# Fitting a nanobody to a Campylobacter nucleotidyltransferase

A helical surface that mixes greasy side chains with charged ones poses an awkward problem: a binder has to cover the hydrocarbon without stranding a charge away from water. Such was the site on this nucleotidyltransferase family protein from Campylobacter sputorum. All structures and binding outcomes here were computed, and none was measured.

Target sequence: MLTKDDILKYLSEIKPLLQKDGIKEIGLFESYAIGEEETNSDVDLVVFTEKEFLDRLKGIDCILYFENLREKISKDLNKPVDLVKVFQKKN

Starting nanobody: EVQLVESGGGLVQTGDSLRLSCAASGSLSDYFTHAWFRQAPGKQRELVARVVAGGITSYADFAKVRFTISRDTAKQTVYLQMSSLRPEDTAVYYCAVSGVNPEYWGQGTQVTVSS

Co-folded model of the target and the binder:
């Protein structure tokens, strides 16, 4: 059974690659984050990035990037993944 | 762009072991997934084994007991150790890597298992 520790180790290793693409952070929340997961629980992830993420990825649709990322993680973990995107403001 | 070169295939007998190697022209850590696939004549390409970031492995049912995937990041190489080979394992074996970007594939190495 996929555990919180398995997911966190996976995320820690992909995070530097996502940062090269312009994602600031990726994290786990809801059932897996609080240890209440069931066998059929979704893996709920949140990504933080700047609102101008699309500009740095010229030639790549921002929506397509995140859908490809969601699908890739879902295949890698063999679990349904829900990916919430938060675009952070520059202060 | 990464280039992948498989090696270690050949003609062997039922029950033999083989170790396949996949040498990458770049860093394996640039990808989320490293995998072996195979394609027998007249069949669709099928997953054999994969290892993802964090070290989680998964195997097709036919491979779970007999095959082991591993990585050597110092050599930028992915391995498939195959044991107890059977004629049904005869196929071209392909190495693949993937991330969010498109997948990259090697050209394959032939494994032939005689009865």
């Amino acid at each position: 059974m996929l555990t919180k520790d398995d997911i966190l180790k996976y995320l820690s290793e992909i995070k530097p690659l996502l940062q090269k693409d312009g994602i600031k952070e990726i994290g786990l929340f809801e059932s897996y984050a609080i240890g209440e997961e069931e066998t059929n629980s979704d893996v709920d992830l949140v990504v933080f990035t700047e609102k101008e993420f699309l500009d740095r990825l010229k030639g790549i649709d921002c929506i397509l990037y995140f859908e490809n990322l969601r699908e890739k993680i879902s295949k890698d973990l063999n679990k349904p993944v829900d990916l919430v995107k938060v675009f952070q403001k520059k202060n | 762009e990464v280039q992948l070169v498989e090696s270690g295939g050949g003609l062997v007998q039922t029950g033999d072991s083989l170790r396949l190697s996949c040498a990458a022209s770049g860093s394996l850590s640039d990808y989320f997934t490293h995998a072996w696939f195979r394609q027998a004549p007249g069949k669709q390409r099928e997953l054999v084994a994969r290892v993802v970031a964090g070290g989680i492995t998964s195997y097709a049912d036919f491979a779970k007991v007999r095959f082991t995937i591993s990585r050597d990041t110092a050599k930028q190489t992915v391995y498939l150790q195959m044991s107890s080979l059977r004629p049904e394992d005869t196929a071209v074996y392909y190495c693949a890597v993937s991330g969010v970007n498109p997948e990259y594939w090697g050209q394959g190495t032939q494994v032939t298992v005689s009865s």

Numbering is sequential along each chain, without antibody conventions. At each step a script made swaps in the template, meaning the best design so far.

## Step 1: G99S and V100Y

I'd call G99S with V100Y a heavy loser for predicted binding. In the binder's CDR3, Gly99 had grazed the target's Lys72, while Val100 lay against its Tyr65, Asn68 and Leu69. The variant found no reliable binding position. Tyrosine may have been too bulky there, but the paired swaps left that unproven.

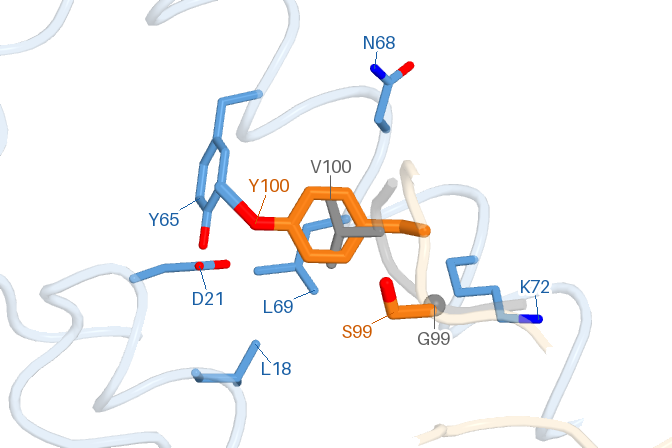
V100Y and G99S near the target's Tyr65, Leu69 and Lys72, with old side chains gray, new ones orange and target residues blue. In every panel, a dashed line is a polar contact in that particular model; some don't hold up in repeat predictions, and the text doesn't count them.

## Step 2: Y31R, T33P and S98T

With Y31R, T33P and S98T present, the modelled hold loosened sharply. The binder's Tyr31, in CDR1, had only brushed the target's Leu17, but Thr33 had hydrogen-bonded to the target's Lys72 and Asp76, and Ser98 to that same lysine. No dependable pose emerged. Proline lacks both a hydroxyl and a backbone NH, making it a plausible culprit.

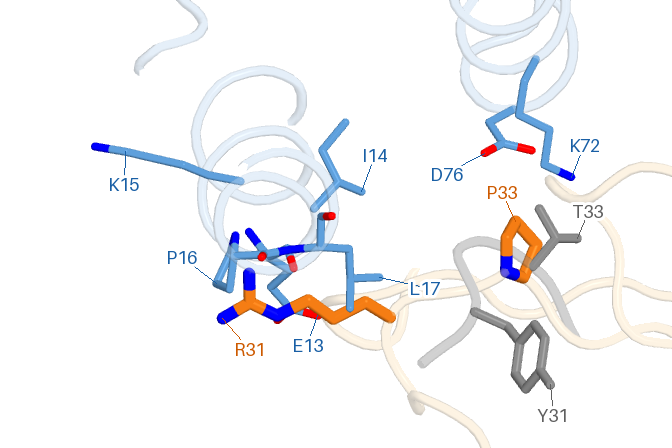
T33P and Y31R laid onto the earlier pose, near the target's Leu17, Lys72 and Asp76.

## Step 3: Y31F, R50S and S98A

Carrying Y31F, R50S and S98A, the binder was predicted to fall far short of the template. Its placement became uncertain. Serine probably could not reach the target's Lys75 backbone as Arg50 had from CDR2, and alanine could not reproduce the binder's Ser98 bond to the target's Lys72. Each swap removed polar groups, so the blame could not be divided.

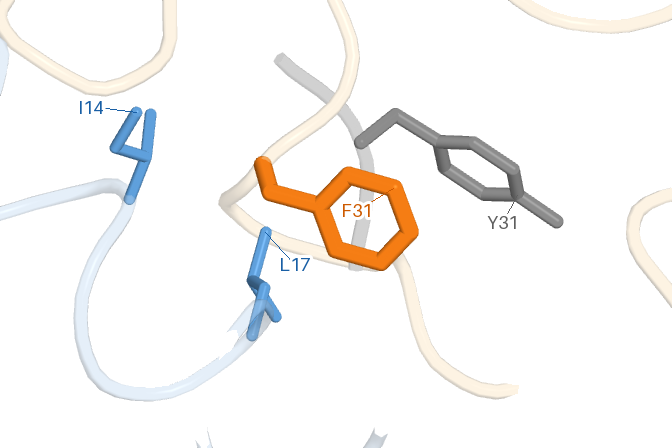
Y31F laid onto the earlier pose, beside the target's Ile14 and Leu17.

## Step 4: T33S and R50K

I'd call T33S with R50K a winner for predicted binding. The binder's Ser33 kept the bond to the target's Lys72 but dropped the one to Asp76. Its Lys50 merely skirted the target's Lys75 and Asp76, giving up arginine's backbone bond. Both swaps preserved the general chemistry, but these thinner contacts did not explain the gain. The pair entered the template.

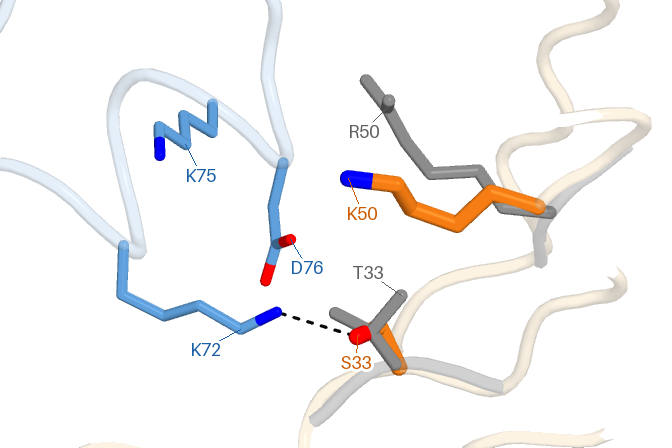
R50K and T33S facing the target's Lys72, Lys75 and Asp76.

## Step 5: Y31L and V52K

Once Y31L and V52K were in, the computed grip weakened greatly. The binder's Tyr31 had been marginal, whereas its Val52 had rested against the target's Tyr10 and Asp76. The model could not place the variant with confidence. Lysine might seem a good partner for aspartate, but I suspect it was too long for a spot that valine fitted.

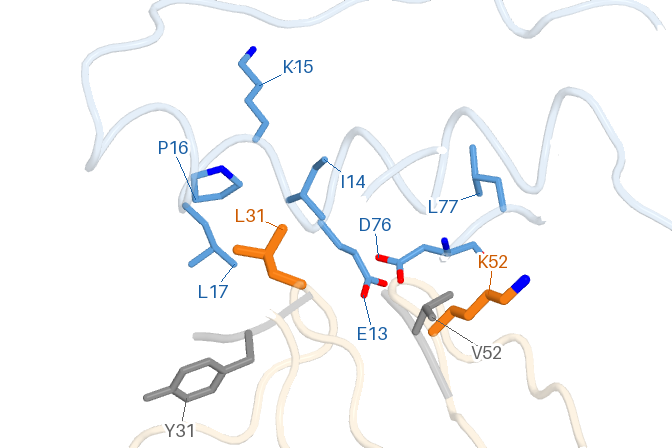
V52K and Y31L laid onto the earlier pose, near the target's Leu17, Asp76 and Leu77.

## Step 6: D30F and K50L

With D30F and K50L included, the binder was expected to trail the template badly. Its Asp30, originally salt-bridged to the target's Lys20, by now only grazed Leu17, and its Lys50 sat loosely by the target's Lys75 and Asp76. No convincing pose survived. Replacing charges with hydrocarbon may have been costly at these probably water-exposed positions.

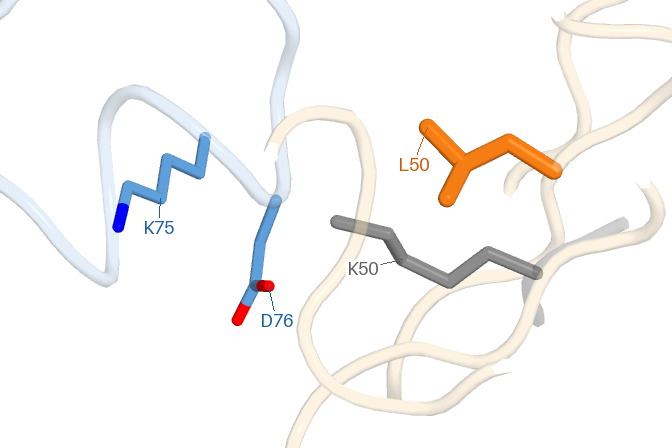
K50L beside the target's Lys75 and Asp76.

## Step 7: S33T, G99S and V100I

I'd call S33T, G99S and V100I together neutral for predicted binding. The binder's Thr33 regained the bond to the target's Asp76, Ser99 still just brushed Lys72, and Ile100 covered the same patch as valine. Meanwhile, the binder's Phe32 lost touch with the target's Leu18 and Leu69, perhaps offsetting any benefit. The template stayed, though serine's acceptance here pointed to V100Y as the trouble in step 1.

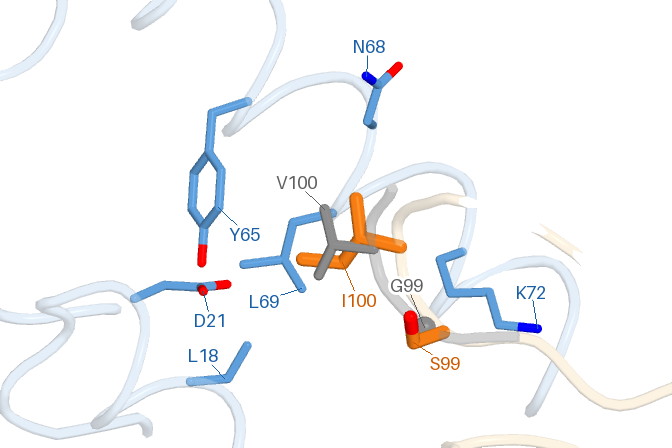
V100I and G99S near the target's Tyr65, Asn68, Leu69 and Lys72.

## Step 8: G54D and V100G

Given G54D and V100G, the predicted hold slackened severely. The binder's Gly54, in CDR2, had made a backbone hydrogen bond to the target's Glu13, and the variant had no trustworthy pose. Aspartate could have repelled that glutamate, while glycine at 100 removed the side chain that covered the target's Tyr65 and Leu69. Either might have sufficed.

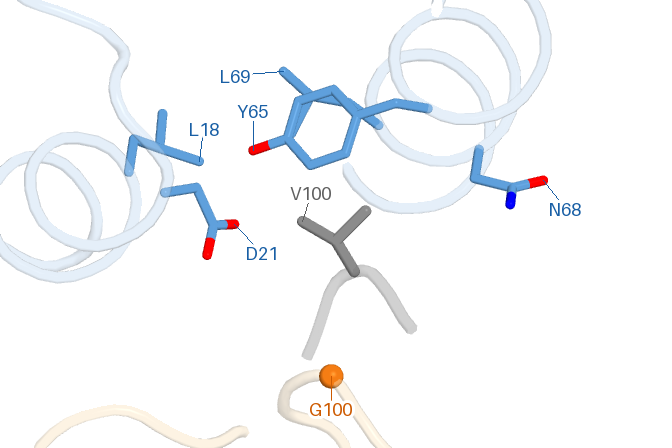
V100G laid onto the earlier pose, near the target's Tyr65, Asn68 and Leu69.

## Step 9: F32G, G54A and G99Q

The binder bearing F32G, G54A and G99Q was computed to lag far behind the template. Its Phe32 had nestled among the target's Ile14, Leu17, Leu18, Leu69 and Lys72. Deleting that ring presumably emptied a greasy pocket, and the docking became uncertain. Whether the binder's two glycine replacements added to the damage was unclear.

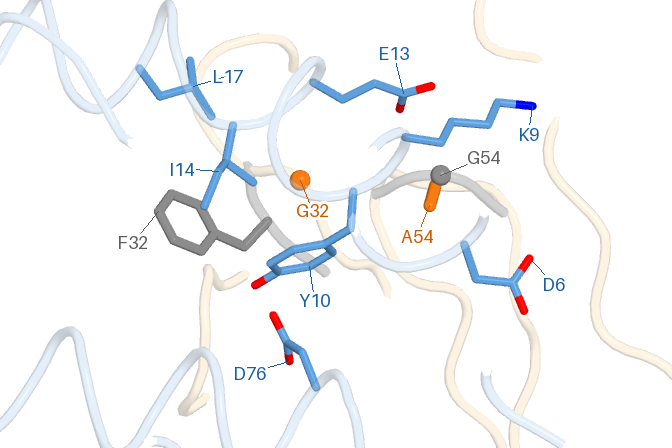
F32G and G54A laid onto the earlier pose, near the target's Tyr10, Glu13, Ile14 and Leu17.

## Step 10: A53L, S98R and V100I

I'd call A53L, S98R and V100I a serious loss for predicted binding. The model settled on no pose. Since Ile100 had been tolerated before, I suspected the others. Leucine may have crowded the target's Tyr10, where the binder's Ala53 had fitted, and arginine put a positive charge where a hydroxyl had bonded to the target's Lys72.

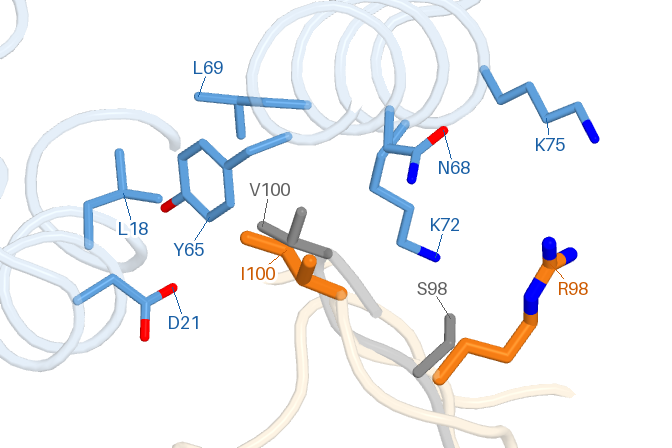
V100I and S98R near the target's Tyr65, Leu69, Lys72 and Lys75.

## Step 11: D30N, F32W and V100I

With D30N, F32W and V100I present, the modelled hold tightened. The binder's Trp32 gave up the target's Leu69 but kept the rest of the pocket, leaned on Tyr10, and hydrogen-bonded to Tyr10 and Asp76. Ile100 retained valine's contacts, and Asn30 just reached the target's Lys20.

Elsewhere, the binder's Ser33 bonded to the target's Asp76 and its Ile56 met Asp6. An indole offers both a broad face and an NH, which may have helped, though no swap was isolated. All three joined the template.

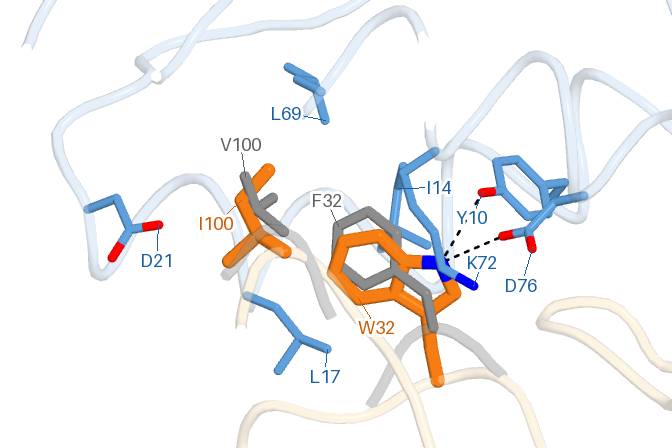
F32W and V100I near the target's Tyr10, Ile14, Leu17, Leu69 and Asp76.

## Step 12: N30I and A53S

Carrying N30I and A53S, the binder was predicted to do far worse than the template. It lost any well-defined placement. Isoleucine put hydrocarbon where the binder's Asn30 had skimmed the target's Lys20, and serine brought a hydroxyl to the nonpolar contact with the target's Tyr10. Both looked like polarity mismatches, though these modest contacts hardly explained so large a drop.

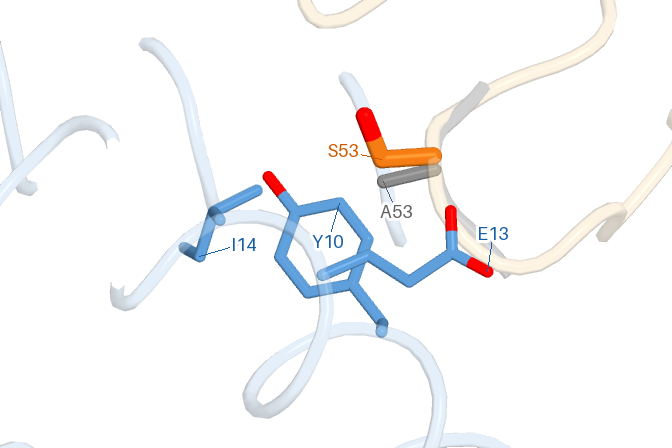
A53S beside the target's Tyr10, Glu13 and Ile14.

## Step 13: W32I, S33T and S98T

I'd call W32I, S33T and S98T a major setback for predicted binding. No credible pose remained. Isoleucine could not supply the indole's hydrogen bonds and probably underfilled the pocket by the target's Ile14 and Leu17. The binder had accepted Thr33 before, but Thr98 had featured in another loss, so its extra methyl near the target's Lys72 was also suspect.

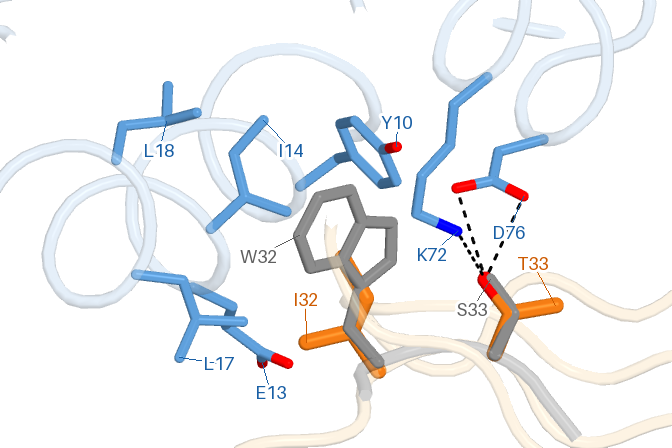
W32I and S33T near the target's Tyr10, Ile14, Leu17, Lys72 and Asp76.

## Step 14: S33P and V52K

Once S33P and V52K were present, the expected grip loosened drastically. The variant could not be docked reliably. Proline removed the binder's hydroxyl serving the target's Lys72 and Asp76, and lysine replaced the compact valine beside the target's Tyr10. Both residues had appeared in earlier losses, though never alone.

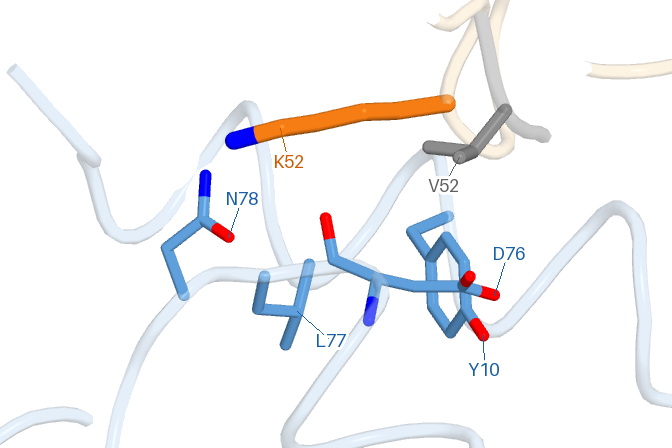
V52K laid onto the earlier pose, near the target's Tyr10, Asp76 and Leu77.

## Step 15: G54H and S98W

With G54H and S98W included, the binder was computed to underperform the template by a wide margin. Its His54 kept the backbone bond to the target's Glu13, bonded to Asp6, and lay against Asp6, Lys9 and Tyr10. Its Ile56 also reached the target's Leu2.

However, the binder's Trp98 only grazed the target's Lys72, forfeiting serine's hydrogen bond, and its Trp32 no longer leaned on Tyr10. I inferred that the added contacts could not make up for disturbing the center.

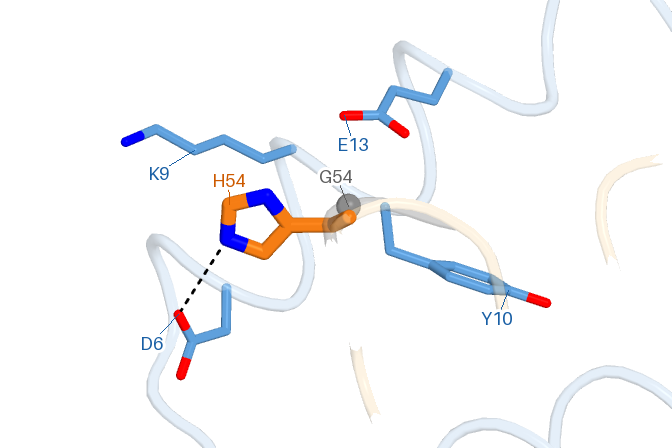
G54H among the target's Asp6, Lys9, Tyr10 and Glu13.

## Step 16: I56A and G99L

I'd call I56A with G99L a substantial loser for predicted binding. The binder's Ala56 lost isoleucine's contact with the target's Asp6, and Leu99 touched Lys72 as faintly as glycine had. Its Trp32 picked up the target's Leu69 but lost its bonds to Tyr10 and Asp76, and Ser33 also let go of Asp76. The swaps seemed to have shifted CDR1 from a distance.

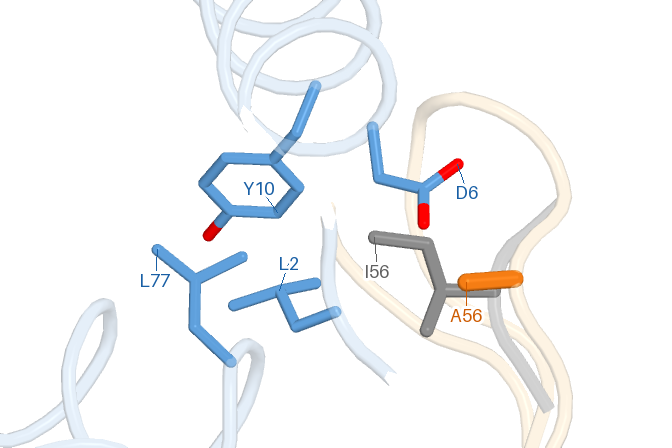
I56A near the target's Leu2, Asp6, Tyr10 and Leu77.

## Step 17: W32F and I56W

Given W32F and I56W, the predicted hold grew firmer. The binder's Phe32 surrendered the indole's hydrogen bonds and sat against the target's Ile14, Leu17, Leu69 and Lys72. In CDR2, Trp56 extended beyond the target's Asp6 to Leu2, Leu77 and Asn78, while Lys50 gained a bond to the target's Asp76 backbone. The wider coverage at 56 was the likelier benefit, though it was not tested alone. Both swaps passed into the template.

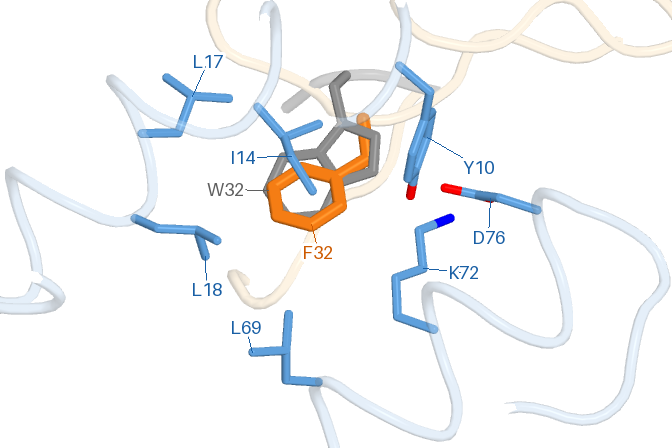
W32F among the target's Tyr10, Ile14, Leu17, Leu69 and Lys72.

## Step 18: A53V and G54K

The binder with A53V and G54K was expected to bind far more weakly than the template. Its pose became indeterminate. The binder's Ala53 and Gly54 had lain against the target's Tyr10 and Glu13, and lysine's possible attraction to that glutamate brought no rescue. Every variant altering either position had lost heavily, suggesting a turn with little tolerance for change.

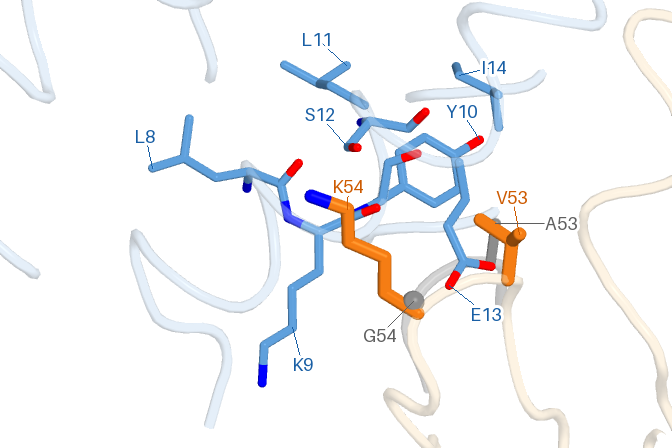
G54K and A53V laid onto the earlier pose, near the target's Lys9, Tyr10 and Glu13.

## The resulting design

The best design came from step 17 and carried D30N, T33S, R50K, I56W and V100I. Its interface was modelled with confidence, and its predicted binding was far better than the starting nanobody's.

Final sequence: EVQLVESGGGLVQTGDSLRLSCAASGSLSNYFSHAWFRQAPGKQRELVAKVVAGGWTSYADFAKVRFTISRDTAKQTVYLQMSSLRPEDTAVYYCAVSGINPEYWGQGTQVTVSS

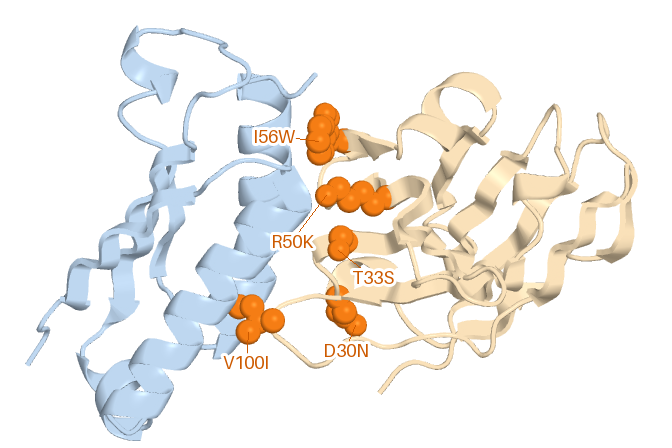
The whole final complex, with the target pale blue, the binder pale orange and side chains that differ from the start as orange spheres.

## What this target wants

The predictions favored an aromatic ring, phenylalanine or tryptophan, at binder position 32, in the pocket by the target's Ile14 and Leu17. Around it they favored small hydroxyls: serine or threonine at 33 for the target's Lys72 and Asp76, and serine at 98 for Lys72. Valine or isoleucine at binder position 100 suited the target's Tyr65 and Leu69.

In CDR2, they favored compact Val52, Ala53 and Gly54 along the target's Tyr10 and Glu13, with tryptophan at 56 spanning its Leu2 and Leu77. A long, basic side chain suited binder position 50. In the final model, Lys50 bonded to the target's Lys75 and Asp76 backbone and, along with the binder's Ser58, to its Asn78.

The predictions disfavored binders with hydrocarbon at 30 or 50, a replaced Tyr31, a nonaromatic 32, proline at 33, an altered 52–54 turn, alanine at 56, bulk at 98 or 99, or tyrosine or glycine at 100. Because swaps always came in groups, each of these remained an inference.